Fitting nanobody loops to a DUF600 family protein

The chemical problem on this DUF600 family protein from Periweissella cryptocerci was a mixed surface. Hydrophobic side chains on a helix and neighbouring strands lay beside charged loops, so a binder had to cover greasy patches while giving hydrogen-bond partners to the polar groups around them.

Target sequence: MLENELAPLYNELSNEVIITIPKDWTEVHYLGEVESQEKSTASIFYFKEKNGNNNFIRSNDIPDIYNVSEAEYDKHIDNMDTIIVKMYREFIDNKQAPWDQIKMSLTPDGKFNVDFIYGALQNMETRLMNL

Starting nanobody: QVQLAETGGGLVQPGGARTLSCAASESIYPAIRAGWYRQAPGKPRELVAEITLQGTTNYGDSLKGRFTISRDNAANTVNLQMNNLAPEDTALYYCNAGYFRVGGVQDYWGQGTQVTVSS

Modelled complex:
């Protein structure tokens, strides 16, 4: 049941992440967090350009690097946050322990890996906003 | 299930032009790639043009800049402008789109539209 509800949300999140990247890419690593009772959310991701220099680019640098409006970037981040809140609610609705961070890795061939992290927000150094 | 429908085929004179259009039953916007392939009788299917979500285009080797692919996300189509057509361009032209899905990219194909260049 939980798996059936999560599968479309994985598709939505991955699609939102990849439409935010303005260049062809080889790998993406997304990190999201939801504070208890949906009090706050945050999203960031890192990616490598195809034919680039093998360095990760942090998503919040996209507006400066690629001359994309901050508003457009923020809209995609807000959409990612909305999607992970839906995932969080699915765990609650299915009586599963709620996580506070989600990590998702993608490759262009459609392979992905997702990890749900519990208890990460107890430590200020693990908060997404302090990384 | 995404369904793709090609239009714009038909008979054309040598040196003529054609625009093929591919309409998708779901939004084409999240497709990580979309493109056109062609197959002449007795030959393998070959890439004509593809365009990635990010707008990068790739063309088949034999086309010599005569063809242009574009996405129209608002119209939900992928279009192929073909110029200076020759008899060797006679083929069944197929639309293809790949969507990012859990478990891998899912490819969808249209039924094809025939382009025939008279000799």
């Amino acid at each position: 049941m939980l798996e059936n509800e999560l599968a479309p949300l994985y598709n939505e999140l991955s699609n939102e992440v990849i439409i935010t990247i303005p260049k062809d890419w080889t790998e993406v690593h997304y990190l999201g967090e939801v504070e208890s009772q949906e009090k706050s959310t945050a999203s960031i991701f890192y990616f490598k350009e195809k034919n680039g220099n093998n360095n990760f680019i942090r998503s919040n640098d996209i507006p400066d690097i690629y001359n994309v409006s901050e508003a457009e970037y923020d809209k995609h981040i807000d959409n990612m946050d909305t999607i992970i809140v839906k995932m969080y609610r699915e765990f609650i609705d299915n009586k599963q322990a709620p996580w506070d961070q989600i990590k998702m890795s993608l490759t262009p061939d459609g392979k992905f890996n997702v990890d749900f992290i519990y208890g990460a927000l107890q430590n200020m150094e693990t908060r997404l906003m302090n990384l | 299930q995404v369904q793709l429908a090609e239009t714009g085929g038909g008979l054309v004179q040598p040196g003529g032009a054609r625009t093929l259009s591919c309409a998708a039953s779901e939004s084409i916007y999240p497709a990580i790639r979309a493109g056109w392939y062609r197959q002449a009788p007795g030959k393998p299917r070959e890439l004509v043009a593809e365009i990635t979500l990010q707008g990068t285009t790739n063309y088949g080797d034999s086309l010599k800049g005569r063809f242009t692919i574009s996405r129209d996300n608002a119209a939900n189509t992928v279009n192929l402008q073909m110029n200076n057509l020759a008899p060797e361009d006679t083929a069944l032209y197929y639309c293809n789109a790949g969507y990012f899905r859990v478990g891998g990219v899912q490819d969808y194909w249209g039924q094809g539209t025939q382009v025939t260049v008279s000799s």

All structures and binding effects here were computed, not measured. Numbering is sequential along each chain, without an antibody scheme. Every swap was in the binder, and the baseline means the best design at that point.

Trial 1 swapped L to Y at position 53, T to S at 56 and F to L at 100. In CDR2, L53 had rested on target I18 and I19, and T56 had hydrogen-bonded to D24. In CDR3, F100 had touched target S14, I18, L106 and G110. The combination was predicted to reduce affinity sharply. No reliable complex emerged, and the blame could not be divided.

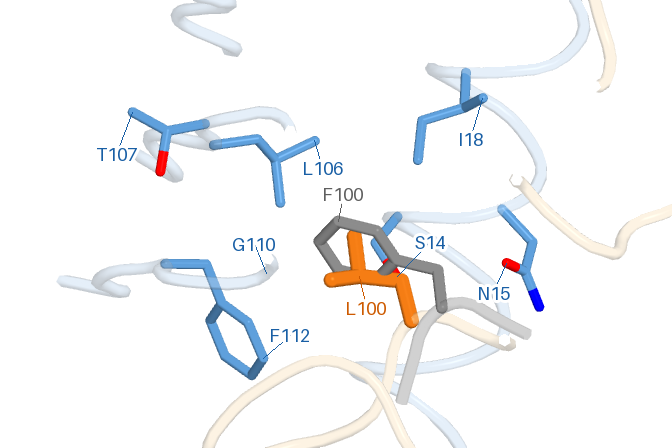
F to L at 100, with the old side chain gray, the new one orange and target residues, including S14, I18 and L106, blue. Only one of the repeated predictions is pictured each time, with dashes for its possible hydrogen bonds; the text counts only contacts that most of the models share.

Trial 2 swapped P to T at position 30, in CDR1 against target N15, and F to Y at 100, between the target's helix and strand. The prediction marked the pair as affinity-reducing. Its placement was uncertain, though losing proline's rigidity may have loosened CDR1.

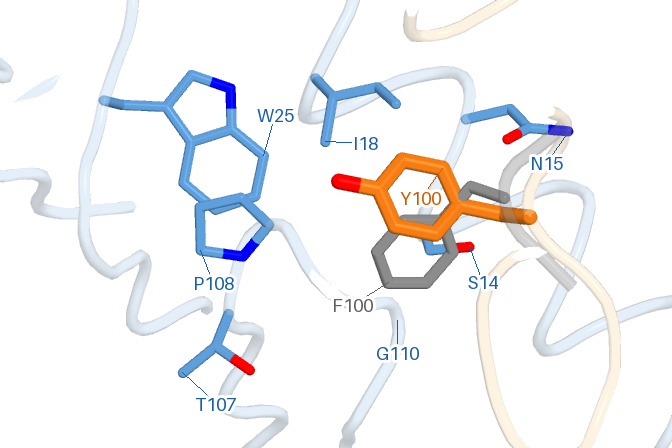
F to Y at 100, overlaid on the earlier pose near target I18, T107 and P108.

Trial 3 swapped I to V at position 32 and V to T at 102. I32 had grazed target I18 and P108, while V102 had leaned on Y10 and F112, its backbone bonded to N11. Predicted affinity worsened. The geometry was unresolved, but a hydroxyl plausibly suited those aromatic neighbours less than a methyl did.

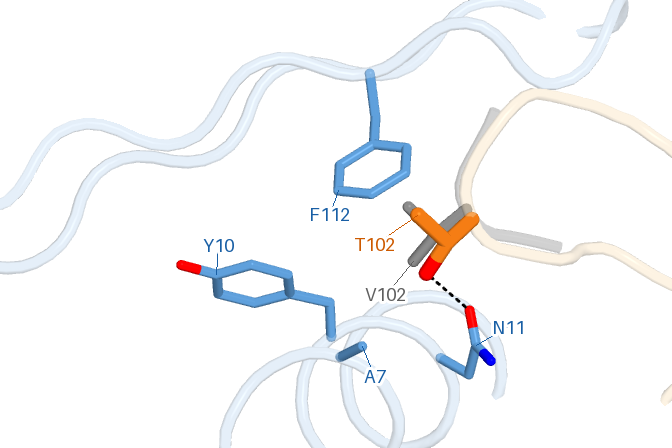
V to T at 102, beside target Y10, N11 and F112.

Trial 4 swapped T to S at position 56, V to T at 102 and G to R at 104. The first two had met target D24 and the aromatic pair, respectively, and G104 had skimmed D109 and G110. In the model, this binder badly underperformed the baseline. It had no dependable placement, and arginine crowding a glycine site was only one possible cause.

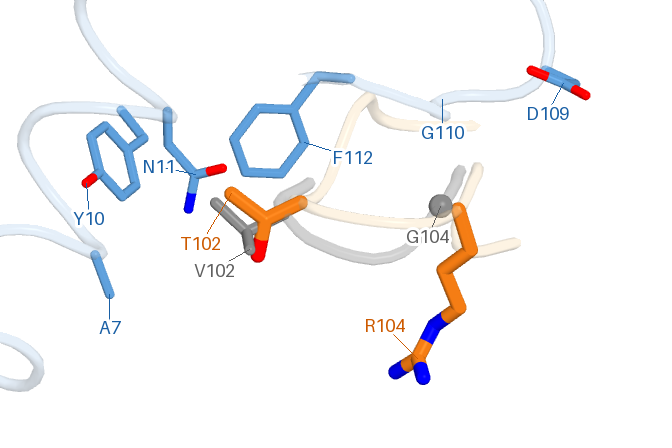
V to T at 102 and G to R at 104, near target Y10, D109 and F112.

Trial 5 swapped L to F at position 53 and F to T at 100, both of which had touched target I18. The variant was a much weaker predicted binder. Its contacts could not be trusted, but threonine probably covered too little of the surface the ring had occupied.

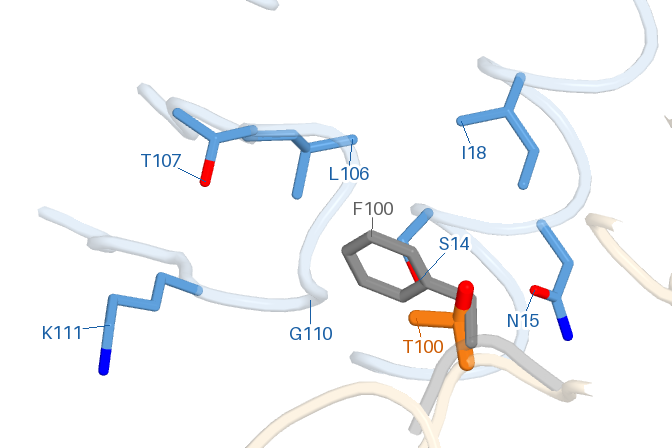
F to T at 100, overlaid on the earlier pose near target S14, I18 and L106.

Trial 6 swapped F to Y at position 100, against target I18 and L106, and Q to E at binder position 106, which had no lasting contact. The pair was predicted to enhance affinity and became the baseline. Y100 kept the old packing, added target T107 and P108, and hydrogen-bonded to the backbones of T107 and K111, while binder E106 stayed unengaged. A ring tipped with a hydroxyl seemed well suited to a greasy patch edged by backbone, although neither swap was tested alone.

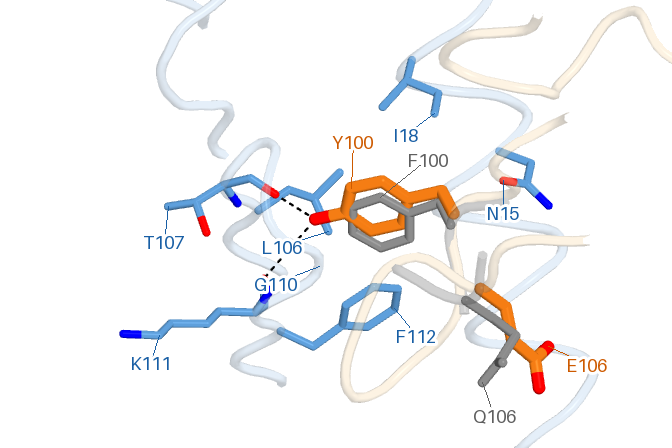
F to Y at 100 and Q to E at 106, with target I18, T107 and K111.

Trial 7 swapped T to A at position 52 and Q to R at 54, both in CDR2. T52 had hydrogen-bonded to target D24, and Q54 had bonded to the I21 backbone while lying along P22, K23 and D24. The calculation classed this as strongly affinity-reducing. It gave no credible arrangement to explain why.

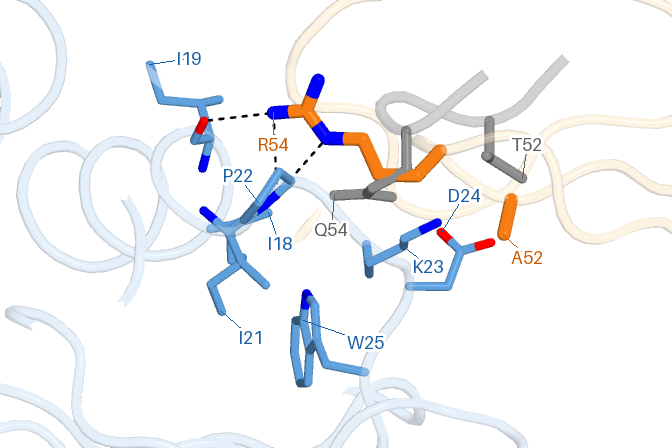
Q to R at 54 and T to A at 52, near target I21 through D24.

Trial 8 swapped R to T at position 33, Q to R at 54 and Y to F at 100. R33 had lacked a regular partner, Q54 had followed the target's D24 loop, and Y100 had bonded to its strand backbone. Modelled affinity fell steeply. The placement was unreliable, and the missing hydroxyl's share of the loss was unclear.

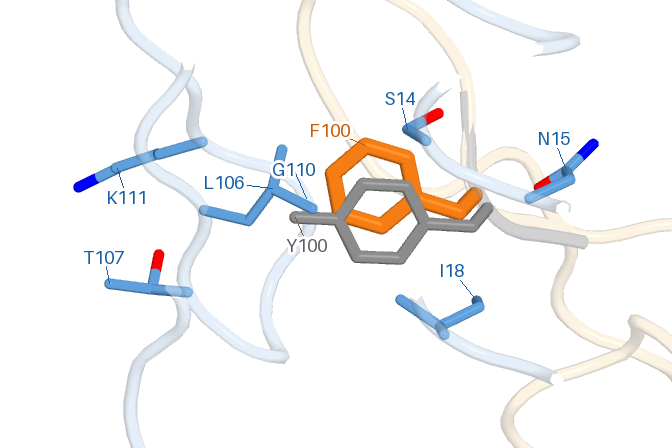
Y to F at 100, near target I18, T107 and K111.

Trial 9 swapped just R to T at position 33, off the interface, and Q to R at 54, on that same target loop. This binder also trailed the baseline widely in the prediction, with no settled complex. The drop therefore did not require losing Y100.

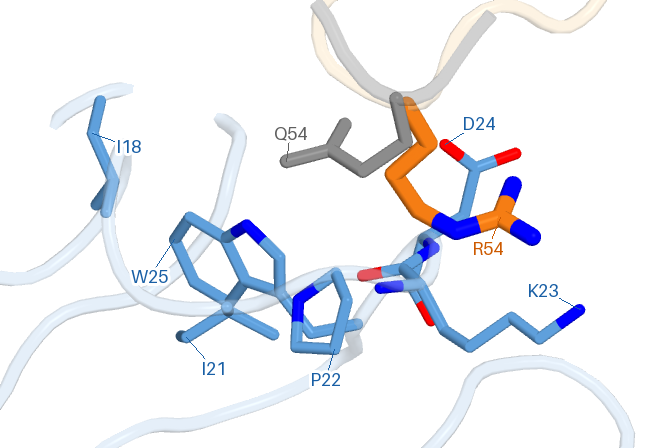
Q to R at 54, overlaid on the earlier pose near target P22, K23 and D24.

Trial 10 swapped P to Q at position 30 and T to Q at 52, the partners of target N15 and D24, respectively. The variant was expected to be a far weaker binder. No trustworthy structure resulted, but long, flexible glutamines may have fitted these compact sites poorly.

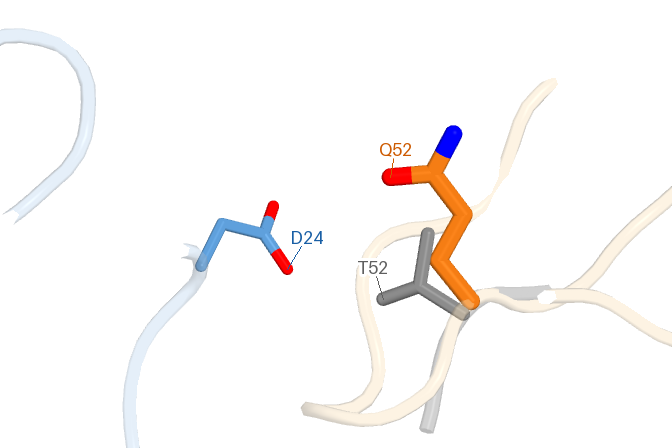
T to Q at 52, overlaid on the earlier pose beside target D24.

Trial 11 swapped I to T at position 28, T to A at 52 and Q to R at 54. I28, in CDR1, had made no consistent contact, while the other two had held the target's D24 loop. The trio was predicted to enhance affinity greatly and was carried forward. R54 hydrogen-bonded to the backbones of target I19 and I21, lay along P22 through D24, and bonded to D24 through its own backbone. A52 only brushed D24, and binder L53 lost its packing. Meanwhile, binder Y29 gained contact with target N15 and a hydrogen bond to E16, and binder P30 settled on I19.

Arginine's reach and hydrogen-bond donors plausibly suited those backbone carbonyls. Yet the only difference from trial 7 was T28, which had no steady partner either. It mattered in this combination, perhaps through loop shape, but the contacts did not explain how.

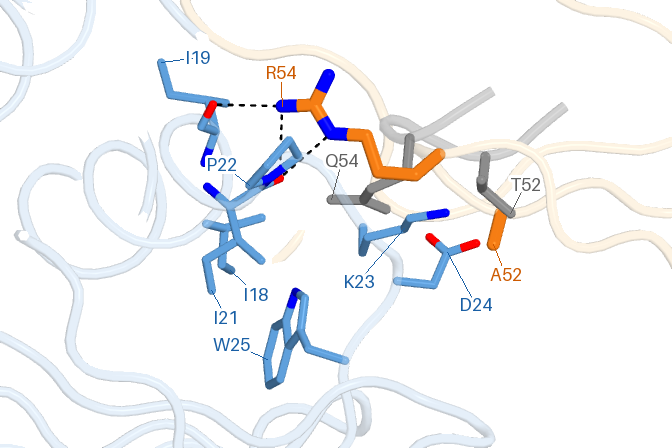
Q to R at 54 and T to A at 52, with target I19, I21 and D24.

Trial 12 swapped A to P at position 31 and A to M at 34, two CDR1 residues without persistent target contacts. The pair was computed to be affinity-enhancing and joined the baseline. Neither new residue engaged the target, so any benefit was probably indirect, through loop stiffness or internal packing.

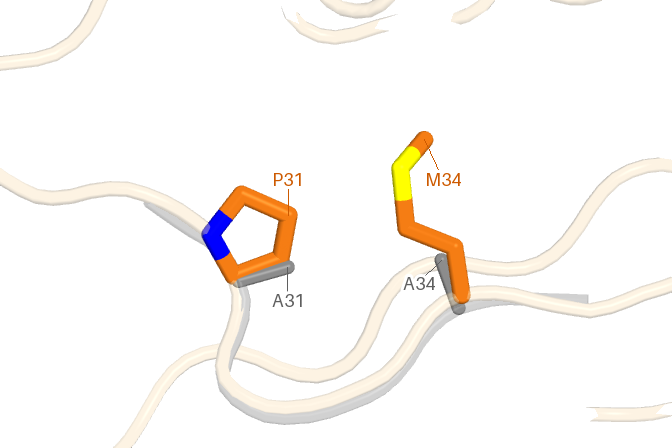
A to P at 31 and A to M at 34, with no target residue near enough to draw.

Trial 13 swapped I to F at position 32 and L to P at 53. I32 had lightly touched target I18, W25 and P108, and L53 had skirted I18 and D24. Predicted affinity worsened greatly. The binding mode was uncertain, though the ring may have crowded the interface or proline distorted CDR2.

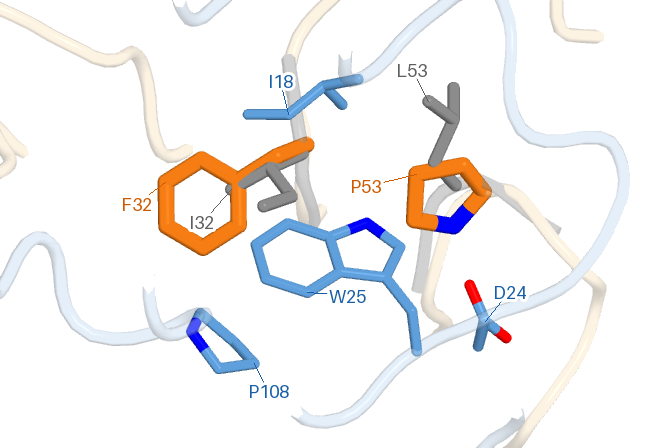
I to F at 32 and L to P at 53, overlaid on the earlier pose near target I18, D24 and W25.

Trial 14 swapped Y to G at position 29 and V to L at 102. Y29 had covered target N15, E16 and I19, and V102 had sat against Y10 and F112. The modelled binder fell far short of the baseline. It could not be placed reliably, but glycine presumably gave up both the ring's packing and its bond to E16.

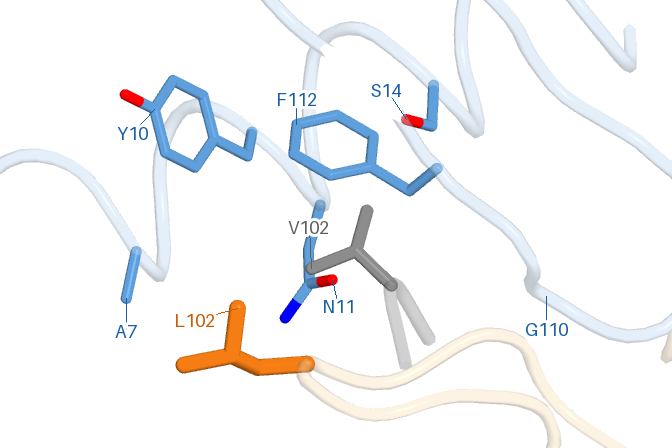
V to L at 102, overlaid on the earlier pose near target Y10 and F112.

Trial 15 swapped Y to T at position 100, which had bridged the target's helix and strand, and G to N at 104, beside target D109 and G110. The variant was predicted to bind much more weakly. T100 kept a backbone bond to target N15 but packed only against I18, while N104 remained marginal. Lost aromatic coverage was the likelier cause.

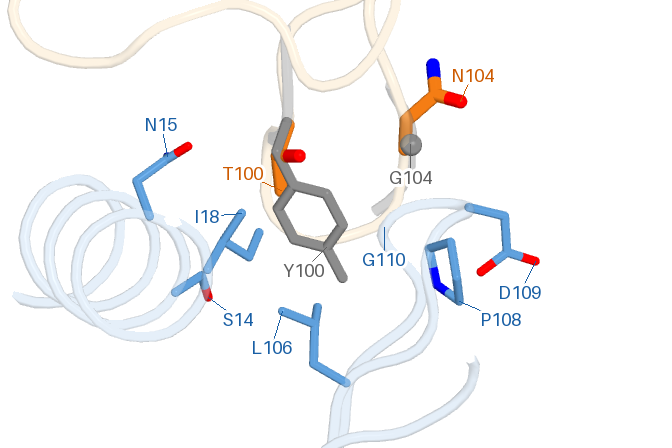
Y to T at 100 and G to N at 104, near target N15, I18 and D109.

Trial 16 swapped Y to L at position 100, the same bridge, and V to A at 102, against target Y10 and F112. This was predicted to reduce affinity. L100 touched target S14, N15 and L106 but lost I18, P108, G110 and the T107 bond. A102 kept F112 but lost Y10, and binder G103 lost its backbone bond to target G110. Both swapped residues retained their own backbone bonds, suggesting that these could not make up for smaller side chains.

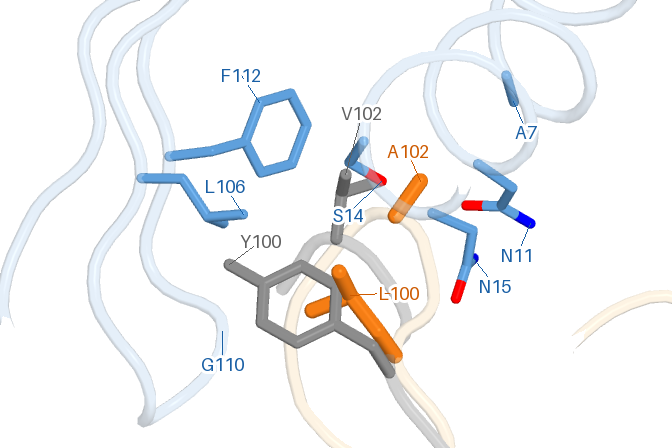
Y to L at 100 and V to A at 102, near target S14, L106 and F112.

The best design came from trial 12, with a confidently modelled interface and far better predicted binding than the start. Its new residues were T28, P31, M34, A52, R54, Y100 and E106.

Final sequence: QVQLAETGGGLVQPGGARTLSCAASESTYPPIRMGWYRQAPGKPRELVAEIALRGTTNYGDSLKGRFTISRDNAANTVNLQMNNLAPEDTALYYCNAGYYRVGGVEDYWGQGTQVTVSS

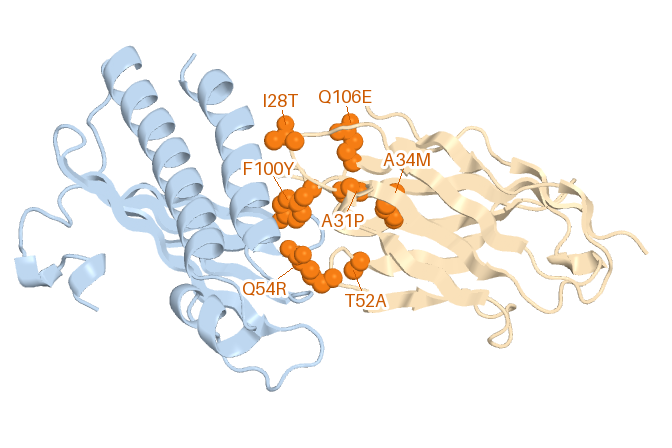
The final complex, with the target pale blue, the binder pale orange and side chains changed from the start as orange spheres.

For this target, the predictions favored a tyrosine at binder position 100, covering hydrophobic surface while bonding to strand backbone, and a compact nonpolar valine at 102 against target Y10 and F112. Binder G103 and V105 held target G110 and D109, respectively, while binder Y29 and P30 covered the helix. On the target's D24 loop, the predictions favored hydrogen bonding from binder R54, G55 and T56, with arginine paying off only alongside T28 and A52. They disfavored combinations that removed the rings at 29 or 100, replaced P30 or V102, put aromatics or proline at 53, or enlarged G104. Since the swaps always came in groups, those cautions applied most firmly to the combinations tried.